Biochemist: The target is an Rsd/AlgQ family anti-sigma factor.

Target sequence: MVMLKKFKQTQDQWGGSSDVIDHWLETRQSLIVEYCKLAALQPCSKSNVIELPSPDELQHFCQHLVDYISEGHFKIYDMVMDKWKATGFVATDEINQTYAKIVLTTEPLLNFTDKYSDVSAEDELSDFDQDMSLIGEIIETRFAVEDHLIQLIADSLAMPPGA

Starting minibinder: SSSSSSGLSSEERERMLRRHQPDILSNAEDMSDDEVQALIRMLEAMGPNEQAQLIVRTLRQLLRLRRILRRNGKKNGKKKNR

Here is the predicted structure of the unmutated complex.
Amino acid sequence: MVMLKKFKQTQDQWGGSSDVIDHWLETRQSLIVEYCKLAALQPCSKSNVIELPSPDELQHFCQHLVDYISEGHFKIYDMVMDKWKATGFVATDEINQTYAKIVLTTEPLLNFTDKYSDVSAEDELSDFDQDMSLIGEIIETRFAVEDHLIQLIADSLAMPPGA
Amino acid sequence: SSSSSSGLSSEERERMLRRHQPDILSNAEDMSDDEVQALIRMLEAMGPNEQAQLIVRTLRQLLRLRRILRRNGKKNGKKKNR
């Protein structure tokens, strides 16, 4: 719910900027929808039924998460660099530090995909509730850092003369 | 007059890597896995350097992502049946 609201704000600001950004935002939106769907399967004491996602649902989410990570890991940075090569762009310390924060979110997300991408119906998913909650926090952090990075880069390009 | 010789300080190496990180990472996307691994070894040989370690971590994540994406392509394609 909160992720989709924040996503709409990002889409309003950056949608239509380029084919790369538009594809990246589409991947992010789909990932948010799948995350919320899987998180809603969390057990409820009232129902006494533990509804775990199927192996196919987990595999699809993990593949989608890897696709999103790959898009944000390099393609956004490449798109920015392609736009700014002719201007003599040099990454500032703040841009590099913000990119470092994105790099730090990648490993725990990929570790989640290693754990859940190829589960069988016989596997016990005893940690799933805790693991889903944790990666939700990491995913939200990554979205915020990615938005901040894009804003920093856009501000660097849009500096008017005399500003 | 020959201050351009080798022997860059640790701080100078870190500053150089920070300024060139976008080019390093952009070029790595076009490198083979073997070429990226060679780049990682060269960066690790520079000694203790936080910026080099960040770039190495990023390059290792690139290689890990490439492996996962190739595996995912095989799962989705299903060209080989048993």

Structural biologist: All the structures and binding effects here are computed, not measured in a laboratory.

Biochemist: The first mutant combines Arg18Ala, Leu25Met and Glu29Trp in the binder's first helix with Ile68Val in its third. On the target, Arg18 bonds to Asp93 and Asn96, Leu25 rests against Tyr77 and Tyr99, Glu29 against Phe74, and Ile68 against Val66. Would the binder hold on more firmly?

Structural biologist: No, far less firmly, by prediction. The mutant has no reliable placement on the target, and with four contacts altered together, I can't single out a cause.

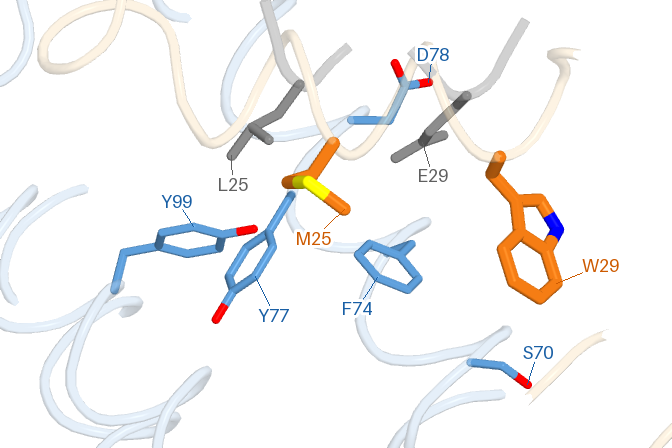
Glu29Trp and Leu25Met near target Phe74, Tyr77, Asp78 and Tyr99, with old side chains gray, new ones orange and target residues blue. Throughout, dashed lines are the polar contacts of just the one model drawn; the text counts only contacts that most of the models share.

Biochemist: Back to the parent sequence, our best so far. Its Glu29 lies against target Phe74, close to the like-charged Asp78, and its Leu69 meets target Val66. What happens to affinity with Glu29Asp and Leu69Ala?

Structural biologist: Predicted affinity holds steady, so the parent stays. Asp29 only grazes Phe74 and Ala69 makes no lasting contact, while binder Arg19 and Pro22 pick up target Val90 and Trp84. Either the lost contacts matter little or the gains offset them.

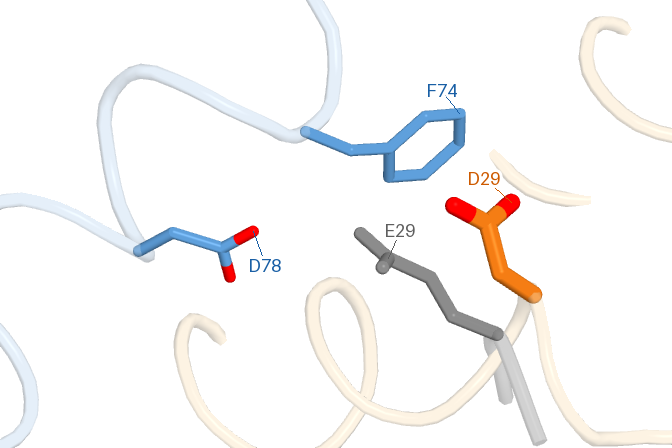
Glu29Asp beside target Phe74 and Asp78.

Biochemist: Binder Arg18 forms a salt bridge with target Asp93 and a backbone hydrogen bond to Asn96. Is Arg18Met alone a stronger or weaker binder?

Structural biologist: Neither; it is modelled about on par and isn't kept. Methionine lies against both residues and retains the backbone bond, which suggests that a long, uncharged side chain can stand in for the salt bridge.

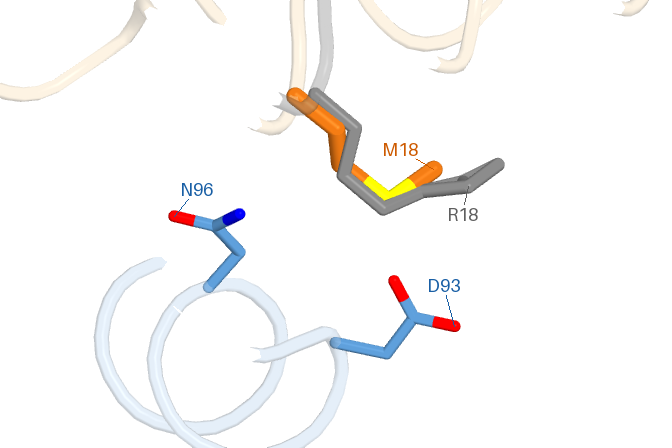
Arg18Met with target Asp93 and Asn96.

Biochemist: Gln21, in the binder's first helix, just brushes target Tyr77, Asn96 and Tyr99. Is Gln21Met likely to make it stickier?

Structural biologist: Yes, it is predicted to be stickier, and this becomes the parent sequence. Met21 settles against Tyr99, and binder Gln51 gains a hydrogen bond to Asn96. A flexible, nonpolar side chain probably covers the aromatic ring better than a polar amide does.

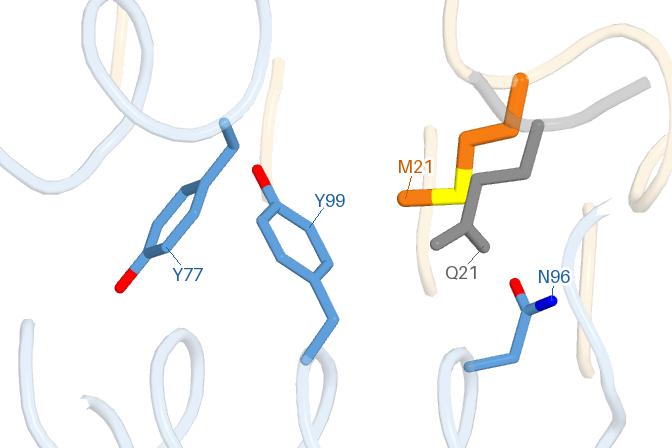
Gln21Met among target Tyr77, Asn96 and Tyr99.

Biochemist: Next come Met21Lys, Leu25Met, Glu29Ala and Arg64Gln. Met21 and Leu25 share target Tyr99, and Glu29 touches Phe74. Arg64, in the third helix, hydrogen-bonds to target Asn111 and the Leu110 backbone and pairs with Asp114. Would ordering this give me a better binder?

Structural biologist: No, a far worse one is predicted, with no dependable binding pose, so it is dropped. Lysine brings charge to a nonpolar contact and glutamine can't form the salt bridge. Both are plausible costs, but neither is isolated.

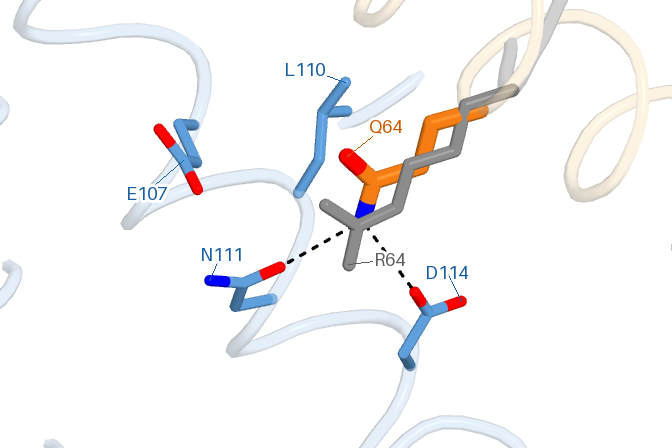
Arg64Gln near target Glu107, Leu110, Asn111 and Asp114.

Biochemist: Binder Gln61 hydrogen-bonds to target His73 and the Val103 backbone and touches Thr106, while Arg71 skims Asp114. With Gln61Ala and Arg71His, would the grip be firmer?

Structural biologist: No, the computed grip is much weaker, and the parent stands. Ala61 hardly reaches His73, and His71 has no steady partner. I suspect alanine leaves the space by Thr106 unfilled and without polar bonding, though the change at 71 may contribute.

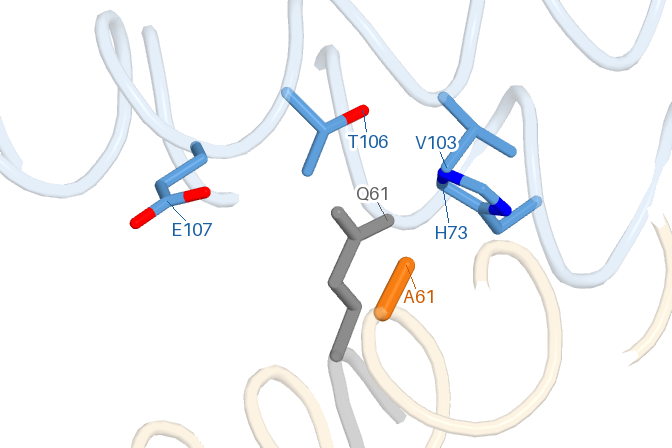
Gln61Ala with target His73, Val103, Thr106 and Glu107.

Biochemist: Further along that helix, Asn72 leans on target Gln63. What does Asn72Arg do to affinity?

Structural biologist: It stays level in the prediction, so we keep asparagine. Arginine adds a hydrogen bond to the Gln63 backbone and a salt bridge to target Asp67. At the edge of an interface, competition from water may cancel what such bonds offer.

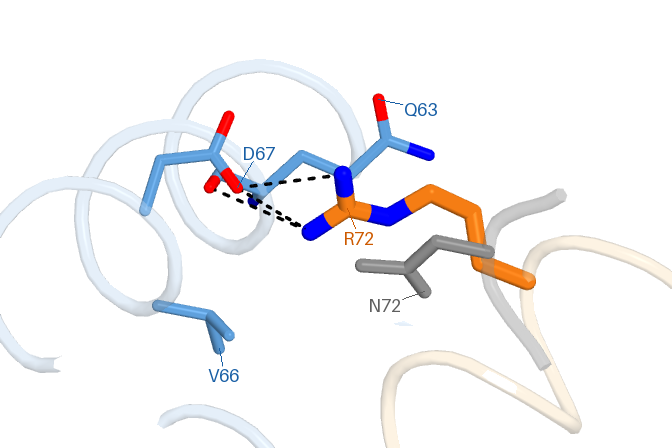
Asn72Arg near target Gln63, Val66 and Asp67.

Biochemist: Binder Leu25 sits against target Tyr99. Is Leu25Ile stronger or weaker than the parent?

Structural biologist: Weaker, as modelled, and it is set aside. Ile25 contacts target Tyr77 instead of Tyr99. Isoleucine is just as hydrophobic but branches closer to the backbone, so the position seems to depend on leucine's shape.

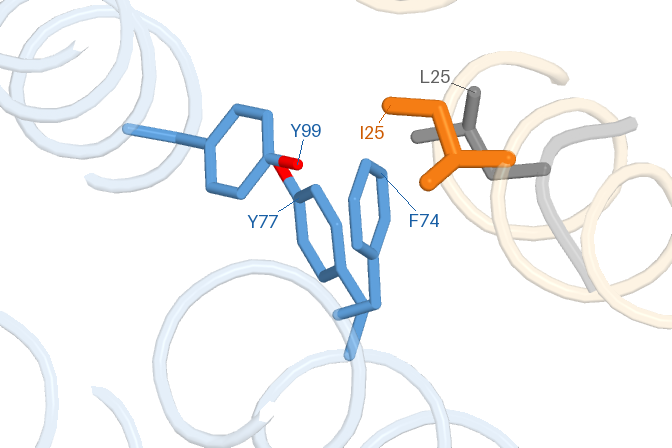
Leu25Ile among target Phe74, Tyr77 and Tyr99.

Biochemist: The parent's Arg18 still pairs with target Asp93 and rests on Asn96. Might Arg18Gln be stickier?

Structural biologist: No, predicted binding is unchanged, and so is the parent. Gln18 hydrogen-bonds to Asp93 and stays against Asn96. As with methionine, reaching these residues seems enough without a positive charge.

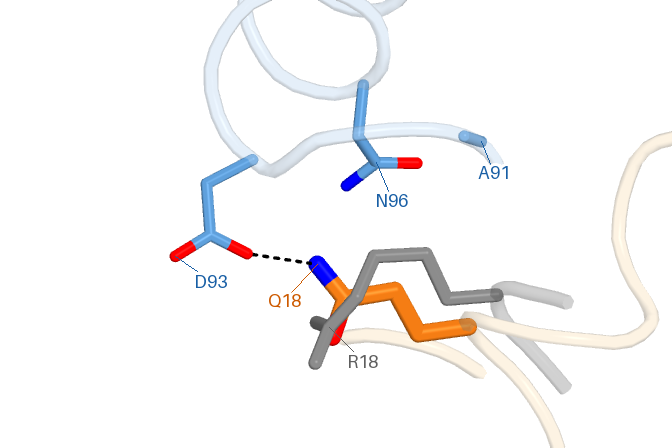
Arg18Gln with target Ala91, Asp93 and Asn96.

Biochemist: In the third helix, Arg57 touches target Val103, and Leu65 nestles against target Ile69 and Leu110. Would I get a better binder by ordering Arg57Gln with Leu65Phe?

Structural biologist: No, the prediction is a worse one, so we pass. Gln57 keeps Val103, and Phe65 adds target Ser70, Phe74 and Thr106, so lost contacts don't explain it. The ring may crowd the site, or removing a positive charge near an acidic surface may hurt.

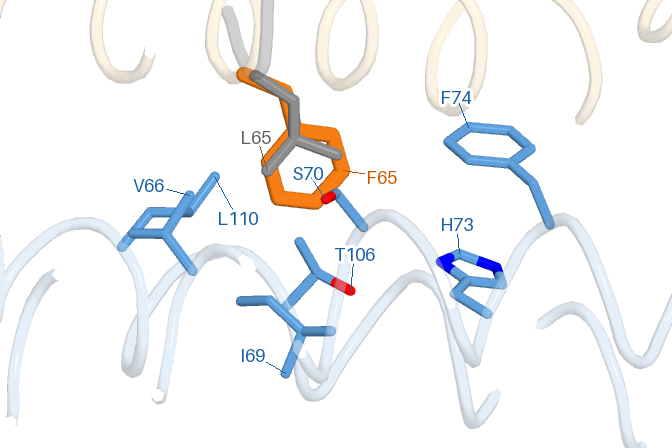
Leu65Phe surrounded by target Val66, Ile69, Ser70, His73, Phe74, Thr106 and Leu110.

Biochemist: Take Leu8Ser, Ser26Glu, Glu29Asp and Thr58Ile. Leu8 is in a loop with no regular target contact. Ser26 grazes target Asp78, Glu29 meets Phe74, and Thr58 lies against Phe74 and Tyr99. Would this mutant hold more firmly?

Structural biologist: No, it is predicted to hold far less firmly, without any convincing pose, and is discarded. Asp29 was tolerated earlier, which points toward the others. Glu26 could repel Asp78, or Ile58 could be too bulky, but those are guesses.

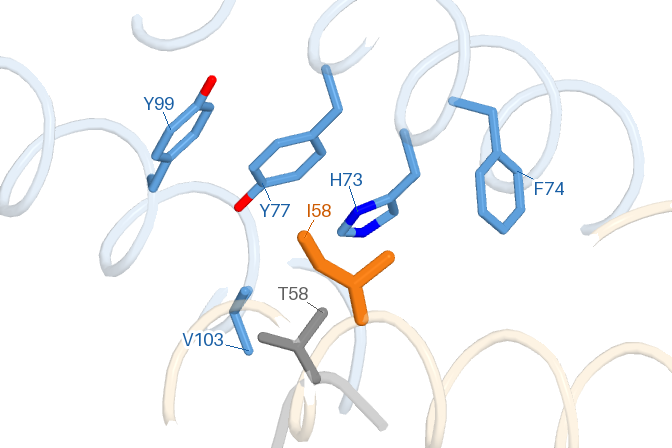
Thr58Ile near target His73, Phe74, Tyr77, Tyr99 and Val103.

Biochemist: What happens to affinity with Ser26Lys and Arg64Val? Ser26 is barely in reach of target Asp78, while Arg64 has its bonds to Leu110, Asn111 and Asp114.

Structural biologist: Predicted affinity falls sharply, and the parent remains. Again no trustworthy pose emerges. Lysine ought to suit a nearby aspartate, so I suspect Val64, which is short and has no polar group for those bonds. Both mutants lacking Arg64 fare badly, although both carry other changes.

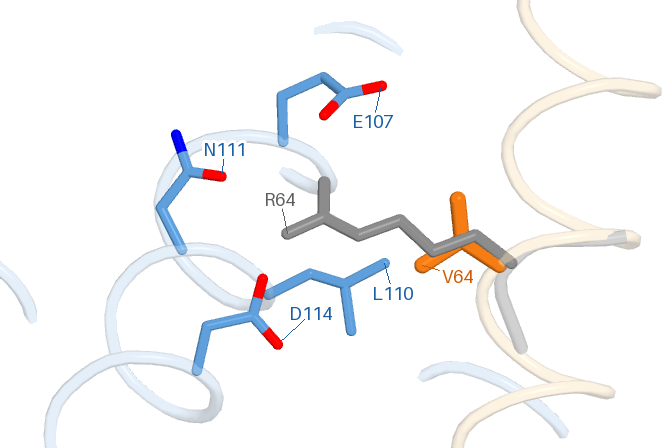
Arg64Val laid onto the parent's pose, near target Glu107, Leu110, Asn111 and Asp114.

Biochemist: Binder Glu29 and Leu62 both touch target Phe74, with Glu29 close to Asp78. Is Glu29His plus Leu62Gln stronger or weaker?

Structural biologist: Stronger, by prediction, and it is the new parent sequence. Both new residues keep Phe74, and His29 hydrogen-bonds to Asp78. Binder Arg18, Arg19 and Pro22 also gain target Thr92, Phe89 and Trp84, respectively. Trading repulsion for a hydrogen bond is an attractive explanation, but Gln62 may share the credit.

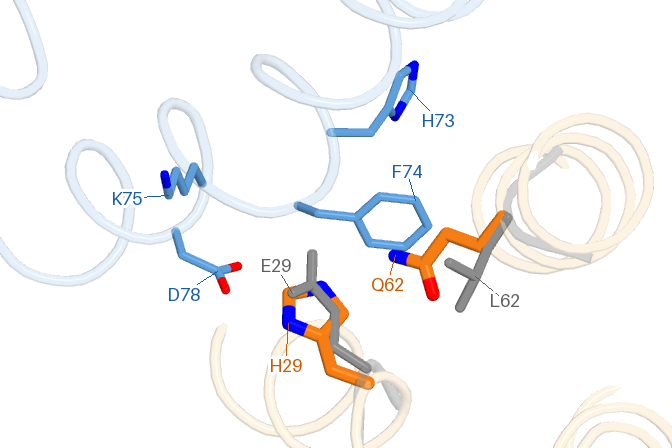
Glu29His and Leu62Gln with target His73, Phe74, Lys75 and Asp78.

Biochemist: Now Arg18Met, Ser26Arg, Gln61Asp and Arg82Gln. On the target, Arg18 engages Thr92 and Asp93, Ser26 brushes Asp78, and Gln61 touches Thr106 and bonds to the Val103 backbone. Arg82, at the binder's tail, has no steady contact. Is this likely to be stickier?

Structural biologist: Yes, modelled binding improves, and all four changes enter the parent. Arg26 lies along target Asp78 and forms a salt bridge with Asp82. Met18 covers Thr92 and Asn96, and Gln82 stays free. Asp61 keeps Thr106 without the backbone bond, so that bond appears dispensable. Arg26's fit to the acidic patch is my leading explanation, as Met18 alone was neutral earlier, but nothing isolates it.

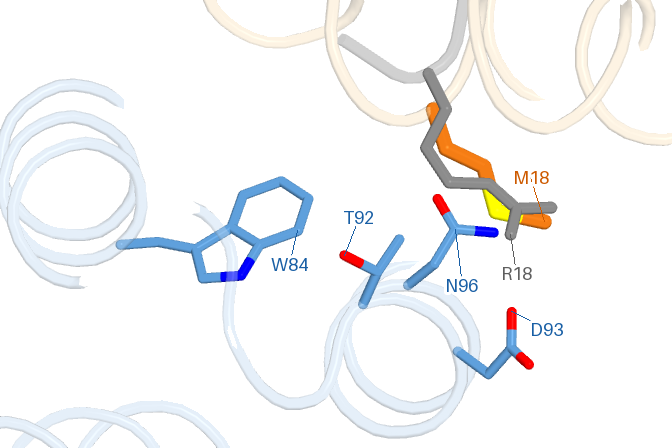
Arg18Met near target Trp84, Thr92, Asp93 and Asn96.

Biochemist: Binder Pro22 tucks against target Met81, Trp84 and Lys85, while Arg15 has no lasting partner. Would ordering Arg15His with Pro22Phe get me a better binder?

Structural biologist: No, a worse one is expected, and it isn't adopted. His15 stays unengaged. Phe22 keeps Met81 but trades the other two for target Ala91, Ile95 and Tyr99, and binder His29 loses its bond to Asp78. The large ring may shift how the first helix sits, though I can't exclude an effect of His15.

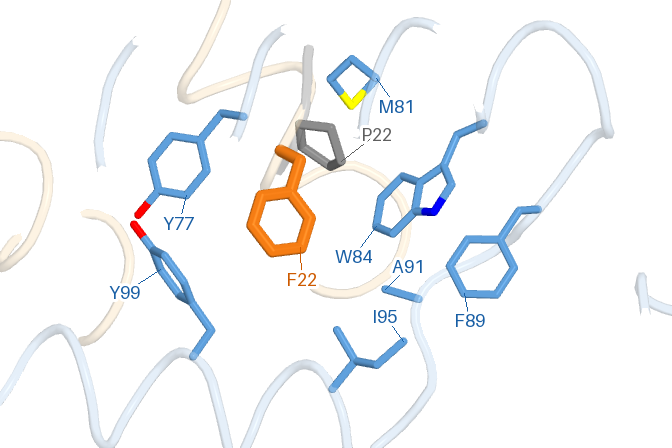
Pro22Phe among target Tyr77, Met81, Trp84, Phe89, Ala91, Ile95 and Tyr99.

Biochemist: In the third helix, Glu50 makes no consistent target contact and Arg66 skims target Phe74. Would Glu50Pro with Arg66Tyr hold on more firmly?

Structural biologist: No, about as firmly as before in the model, so the parent stays. Pro50 remains out of contact, and Tyr66 rests against Phe74. That ring already has several binder neighbors, so another may add little.

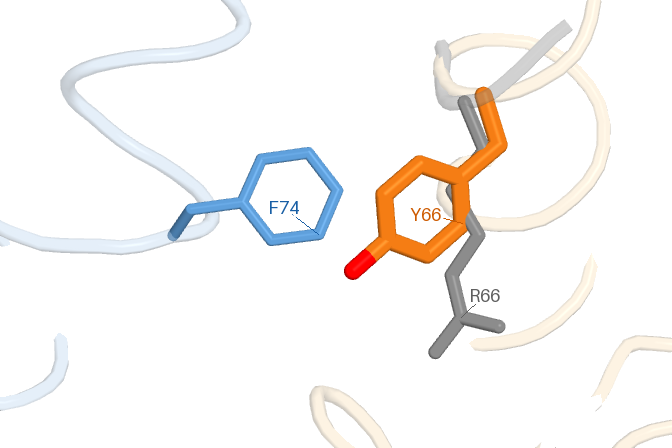
Glu50Pro's companion change, Arg66Tyr, beside target Phe74.

Biochemist: Which design is best overall?

Structural biologist: The one carrying Arg18Met, Gln21Met, Ser26Arg, Glu29His, Gln61Asp, Leu62Gln and Arg82Gln. It is predicted to bind far better than the start, with a confidently modelled interface.

Final sequence: SSSSSSGLSSEERERMLMRHMPDILRNAHDMSDDEVQALIRMLEAMGPNEQAQLIVRTLRDQLRLRRILRRNGKKNGKKKNQ

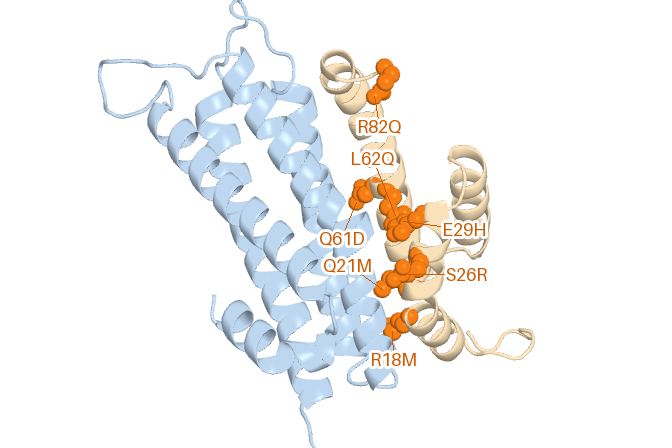
The whole final complex, with the target pale blue, the binder pale orange and side chains that differ from the start as orange spheres.

Biochemist: So what does this target want from a binder?

Structural biologist: The predictions favor two helices with well-fitted nonpolar side chains bordered by polar ones. In the binder's first helix, that means methionine at 21 and leucine at 25 against target Tyr99, and compact proline at 22 by Met81 and Trp84. Arginine at 26 and histidine at 29 complement the target's Asp78 and Asp82, though each arrives alongside other changes. Position 18 accepts arginine, methionine or glutamine.

In the third helix, they favor keeping Arg64 for target Leu110, Asn111 and Asp114, and Leu65 against target Ile69 and Leu110. Glutamine or aspartate at 61 can meet target Thr106, and glutamine at 62 suffices against Phe74. Extra contacts from binder positions 66 and 72 bring no clear predicted gain.

The clearest thing to avoid is isoleucine at 25. On evidence from combined changes, the predictions also disfavor replacing Arg64, shrinking 61 to alanine, putting lysine at 21 or an acid at 26, and introducing phenylalanine at 22 or 65.